# Design review: a minibinder against a GIY-YIG domain-containing protein

The binder covered a surface of helices and loops on a GIY-YIG domain-containing protein from the Terrabacteria group, where charged side chains were interspersed with aromatic and aliphatic ones. All structures and binding changes here were computed from modelled interfaces, not measured.

Target sequence: MIKLNDLLNLTEEQAAKTKIRFNMNNGHDDPIELYQDNREIINKQWFYWKEGNKSLFQVGQIAICLVRMLKNKDQWLLTTIDTVSKDLNVDKKGIGYEGTPIKEYEKYFGRVIVKFHNEHEQLVRWLNNLKSDLEVSQILPDTFRDDSFPGYDNVKLSYSDLKRIVKNSYNDWIAALSNQKAVYLITDTNTGKLYVGSATSKDEMLLKRWKDYLETGHGGNEKLIKLVEAEGIEYIEKYFQYSILENYNAEVDDDFVRGRESWWKDVLKSKKFGYNDN

Starting binder, 69 residues: MKKSSYEKHGKFTPAQYPLLDAIDEGIEAADAFIVASGKDNSRDARYLRRKAYSIIHELSELMIAVLKS

Structure prediction before any mutation:
Amino acid sequence: MIKLNDLLNLTEEQAAKTKIRFNMNNGHDDPIELYQDNREIINKQWFYWKEGNKSLFQVGQIAICLVRMLKNKDQWLLTTIDTVSKDLNVDKKGIGYEGTPIKEYEKYFGRVIVKFHNEHEQLVRWLNNLKSDLEVSQILPDTFRDDSFPGYDNVKLSYSDLKRIVKNSYNDWIAALSNQKAVYLITDTNTGKLYVGSATSKDEMLLKRWKDYLETGHGGNEKLIKLVEAEGIEYIEKYFQYSILENYNAEVDDDFVRGRESWWKDVLKSKKFGYNDN
Amino acid sequence: MKKSSYEKHGKFTPAQYPLLDAIDEGIEAADAFIVASGKDNSRDARYLRRKAYSIIHELSELMIAVLKS
């Protein structure tokens, strides 16, 4: 069994000043889900978060951030290892500390899964009390994500999901969306109104078209432009969903794809009741 | 008005003390919403909680920037 310190190789002196925080559902949200959106939210609002006056860390300590996984509560993602660099001296609920990531360990951030069964009420604990119990379960080849490409028939992305995928350049998603022509469906989940479109561009195909929607909210479509002008981009961010009706390899004729787009506009009545132009 | 809780740390300009106090109030208000809405799984509530987390992050960044100046 590989122990966490077999991987980290902390000296006895370093280990003696090392604490671990176990971060999990706070009664409202699972931190692993927000980690994928912005990992610094986890650092501030879980790892370094104070509920009151209780001291958690001291400047100069090593602090290890473990975030509980959704599918197995005994698995924890190592997200950062910091030197605690500042005590913000906050007596109130809020961020209590700042840390500097230890550069030597940056290659492990978001990639190491630790196995540990937590029965203890204290969530900030000394490494030396846990060394024999902290096992390295897995080292991922890339930074953790739980939203692998599910196949073209199963794509159902919110605006924020699509933005995250594009911003972080997830290889499986980028490859899938950039090499296929498609007829796609945009759903306004607030009203049920639909937009049917197609993507046939040789340059990135579906990915290019969906990047345009992320940038503008409307992709240049008349009724969607009017929606964004009336409600703001925040409406798109809140309510829009992106899915795929049909996908095709790059060699399929563009006129065939546009014919299928027209078929779906007629089937779904998206000109009459949705956002497609009449 | 009341003394800033930041006066014990010293060394801020007269304008920075009310800014730091306002940041604290903003963080508290946004967190209070997260807590109060925590059992509401509607799409609107989840969206607002995600925005509230983002606002707390930005306020924390501003607080840290002031503390480092």

Every replacement was made in the binder, and each variant was built on and compared with the incumbent, the best design so far.

## 1. I27M+D31A+L67Q+K68H

I27M+D31A+L67Q+K68H ranked lower than the starting design. Binder D31 and K68 had formed salt bridges with target K93 and E98, L67 had rested on target L88, and I27 had grazed target W49. Losing charge pairs may have mattered, but the variant could not be placed reliably.

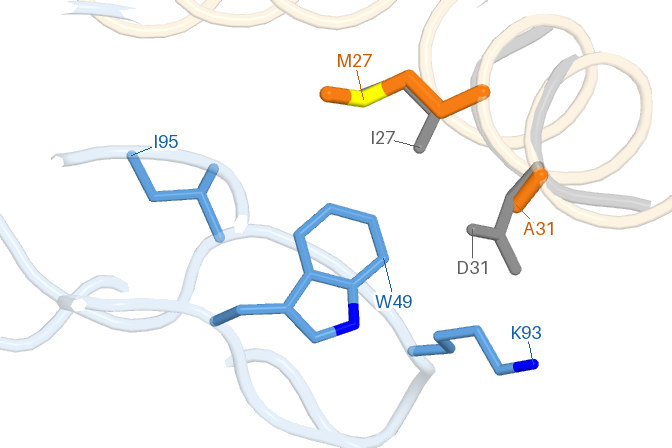
I27M+D31A laid onto the earlier pose near target W49, K93 and I95, with old side chains gray, new ones orange and target residues blue. Here and below, any dashes link polar atoms that lie close in one sampled model; some don't hold up in repeat predictions, and the text doesn't count them.

## 2. Y47E+I64L

Y47E+I64L was predicted to impair binding. Binder Y47 had lain against target E237 and K238, while I64 only brushed the patch around target L88 and I95. A glutamate might have repelled E237, though no dependable pose emerged to show it.

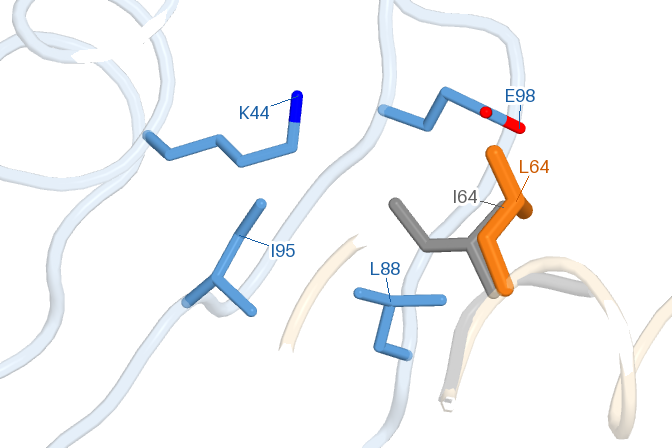
I64L laid onto the earlier pose beside target K44, L88, I95 and E98.

## 3. D31E+G38F+R50M+E61R

D31E+G38F+R50M+E61R underperformed in silico. Binder R50 and E61 gave up the charges that had paired with target D37 and K44. D31E kept its charge, and G38F added bulk to a loop near target H28. The pose was uncertain, and no single cause could be assigned.

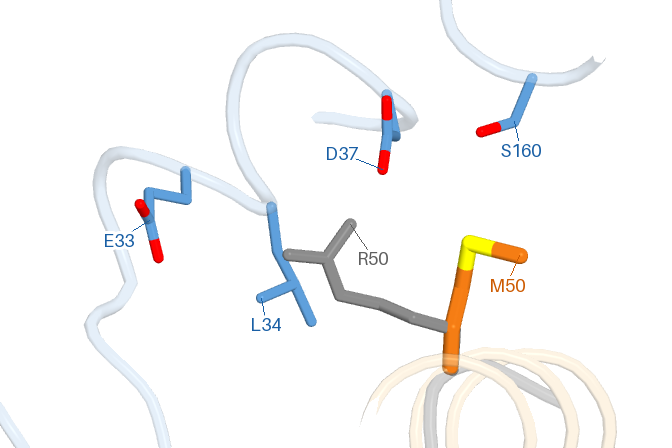
R50M laid onto the earlier pose near target E33, L34 and D37.

## 4. H9W+D24S+Y53L+I56E

H9W+D24S+Y53L+I56E was computed to be unfavorable. Binder Y53 had hydrogen-bonded to target N26 and D29, which a leucine side chain cannot do, and I56E put a charge where isoleucine had met target W49. Binder H9 and D24 had lain by target N89 and K92. The new contacts remained unresolved.

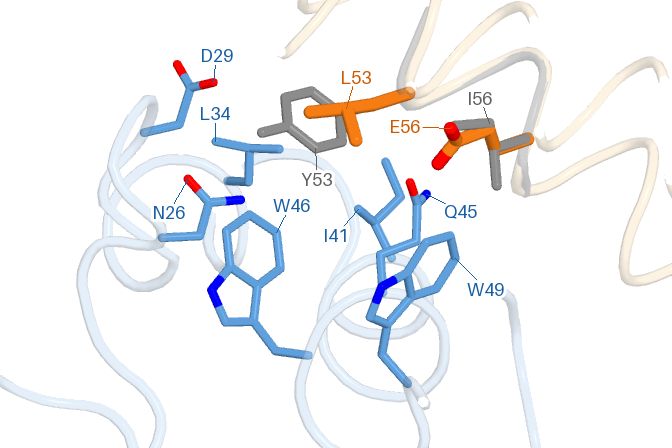
Y53L+I56E laid onto the earlier pose near target N26, D29, Q45 and W49.

## 5. E61R

E61R alone was expected to hurt. It turned the binder's salt-bridge partner for target K44 into another positive charge. Repulsion was a reasonable inference, although the variant's placement was uncertain.

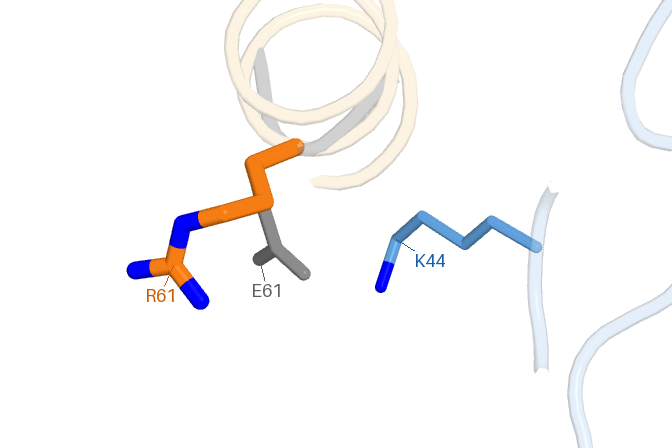
E61R laid onto the earlier pose beside target K44.

## 6. I34M

With I34M, the design ranked lower. Binder I34 had leaned on target H28. The branched isoleucine may have fitted there better than a flexible methionine, but the modelled pose was too doubtful to tell.

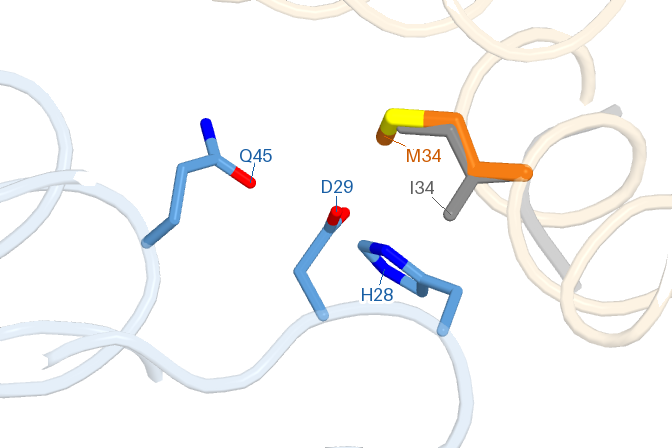
I34M near target H28, D29 and Q45.

## 7. R43A+Y47Q+R50Y+Y53W

R43A+Y47Q+R50Y+Y53W was predicted to impair binding. It removed the binder side chains that had hydrogen-bonded to target T189, lain against E237 and K238, paired with D37, and bonded to N26 and D29, respectively. Tryptophan kept an aromatic ring at position 53 but lacked the hydroxyl. No trustworthy pose showed which change mattered.

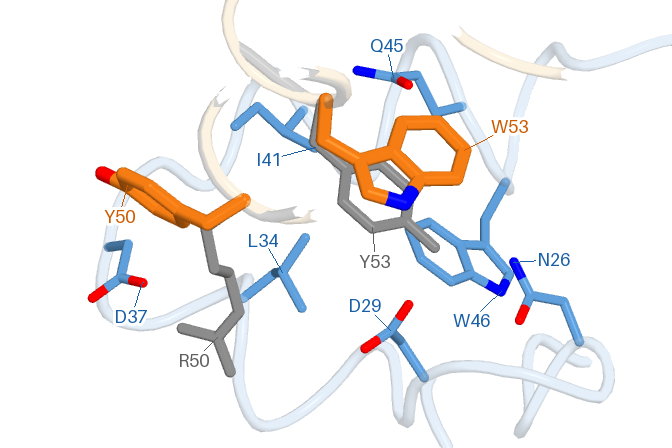
R50Y+Y53W laid onto the earlier pose near target N26, D29, D37 and Q45.

## 8. K8R

K8R ranked about level with the incumbent, which was retained. Binder K8 had formed a salt bridge with target D91. Arginine preserved the necessary charge, though its contacts could not be established.

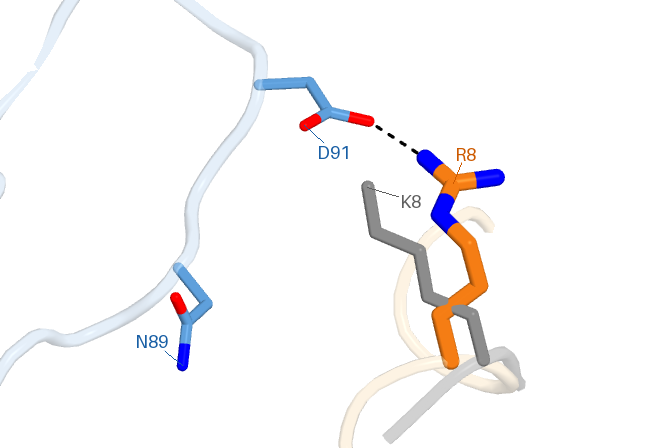
K8R beside target N89 and D91.

## 9. D44L+R50K+K51R+E61A

D44L+R50K+K51R+E61A underperformed in silico. Binder positions 50 and 51, previously paired with target D37 and E237, stayed positive. However, the binder lost the acids that had paired with target K238 and K44. Those losses were plausible causes, unconfirmed by any reliable pose.

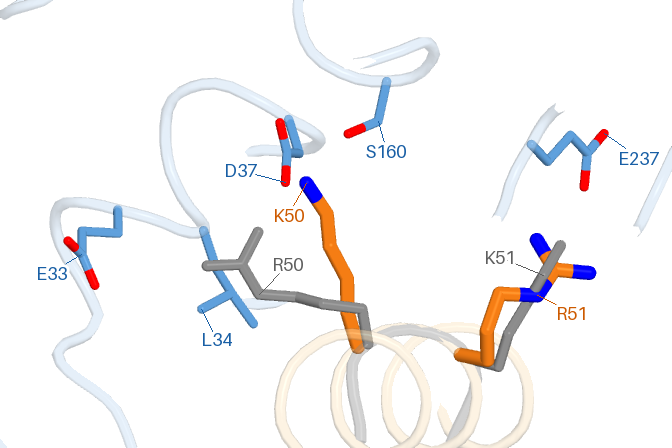
R50K+K51R laid onto the earlier pose near target D37 and E237.

## 10. K68N

K68N was predicted to improve binding greatly and became the incumbent. Lysine had formed a salt bridge with target E98, whereas asparagine hydrogen-bonded to both E98 and K86 and nestled against K86. An amide can both donate and accept hydrogen bonds, which probably suited these oppositely charged strand residues. Binder D31 and I64 also gained packing against target K93 and E98, respectively.

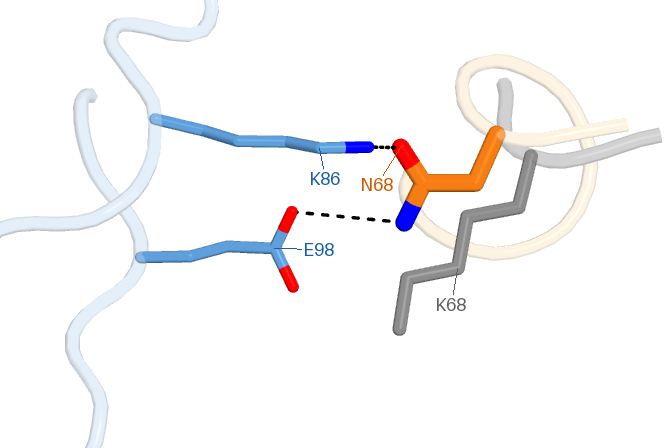
K68N beside target K86 and E98.

## 11. H9F+H57F+M63R+I64V

H9F+H57F+M63R+I64V outperformed the incumbent by a wide margin in silico and replaced it. Binder F9 stayed against target N89 but lost histidine's backbone hydrogen bond. F57 kept contact with target I41 and K44 and exchanged E40 for Q45. Where methionine had only skimmed target I95, R63 lay along V90 and hydrogen-bonded to the K93 backbone. V64 met target L88 and I95 instead of E98, a more natural setting for a nonpolar side chain.

The pose also shifted. Binder I27 reached target K93, and R50 left target D37 for D29 and the H28 backbone. Binder V35 and R49 lost their contacts with target H28 and D29. The gain could not be credited to any one replacement.

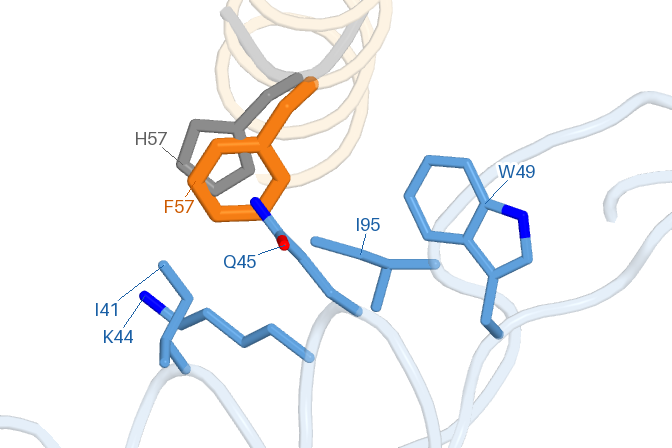
H57F, with the old binder laid onto the new pose, near target I41, K44 and Q45.

## 12. K8R+L67I

K8R+L67I was computed to be favorable and was carried forward. Binder R8 kept the salt bridge with target D91 and added a hydrogen bond to the N89 backbone, while I67 sat more loosely on target L88 than leucine had. The extra bond may have helped, but K8R alone had made no clear difference in the starting design, so L67I or the changed pose may have contributed.

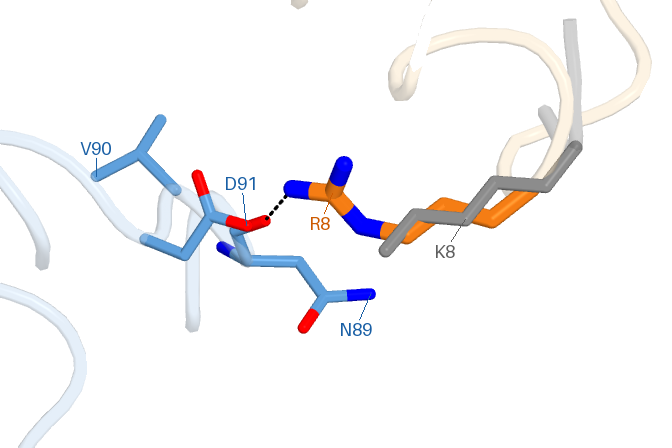
K8R beside target N89, V90 and D91.

## 13. D24M

D24M was expected to hurt badly. Binder D24 had lain against target K92, close to the like-charged D91, while methionine merely grazed target K93. Binder R8 lost its salt bridge and backbone hydrogen bond, and I34 left target H28. New packing by binder R8, E28 and I56 apparently did not compensate. Despite the neighbouring acid, aspartate seemed to help hold this target loop in register.

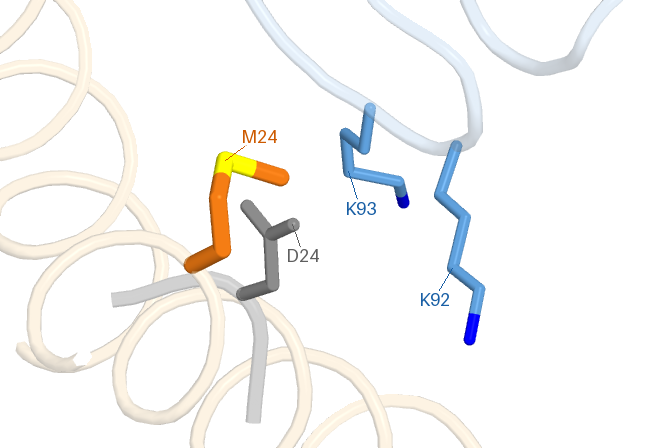
D24M near target K92 and K93.

## 14. I27Y+Y53H+I56F+F57M

I27Y+Y53H+I56F+F57M ranked far lower. Binder Y27 added hydrogen bonds to the backbone of target K93 and G94, and F56 reached K93 as well as W49. However, H53 lost tyrosine's bond to target N26, M57 gave up target I41 and K44 while gaining W49, and binder S60 left W49. Those losses may have outweighed the additions, but the replacements were not tested separately.

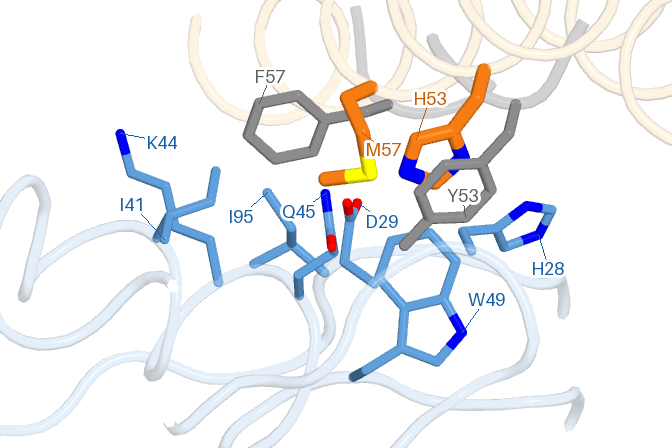
Y53H+F57M near target H28, I41, K44, Q45 and W49.

## What the predictions favor

The best design carried K8R+H9F+H57F+M63R+I64V+L67I+K68N. It ranked far higher than the start and had a confidently modelled interface.

Final binder: MKKSSYERFGKFTPAQYPLLDAIDEGIEAADAFIVASGKDNSRDARYLRRKAYSIIFELSELRVAVINS

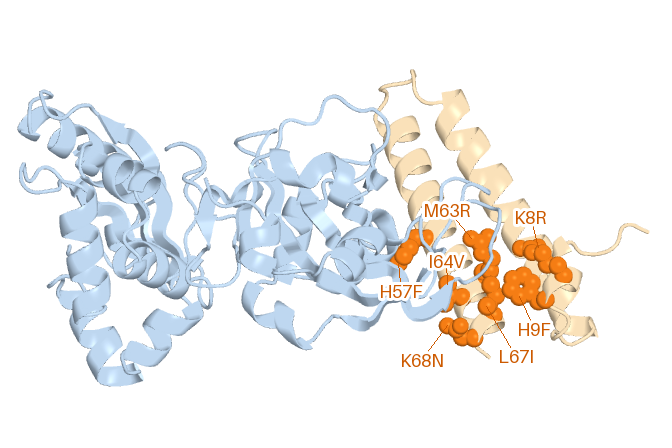
The whole final complex, with the target pale blue, the binder pale orange and side chains that differ from the start as orange spheres.

The binder's third helix carried most of the interface. The predictions favored a small amide at 68 between target K86 and E98, and an acid at 61 facing target K44; both positions were tested singly. Evidence from combined replacements supported tyrosine at 53 for target N26 and Q45, phenylalanine at 57 against I41 and K44, and valine at 64 against L88 and I95. Arginines at binder 50 and 63 reached the target backbone, and binder I56 and S60 covered target W49.

Along the target loop from N89 to K93, the preferred binder offered arginine at 8, phenylalanine at 9 and acids at 24, 28 and 31. Binder I34 rested on target H28. The predictions argued against methionine at 24 or 34, a positive charge at 61, and trading established contacts at 53 and 57 for new ones elsewhere.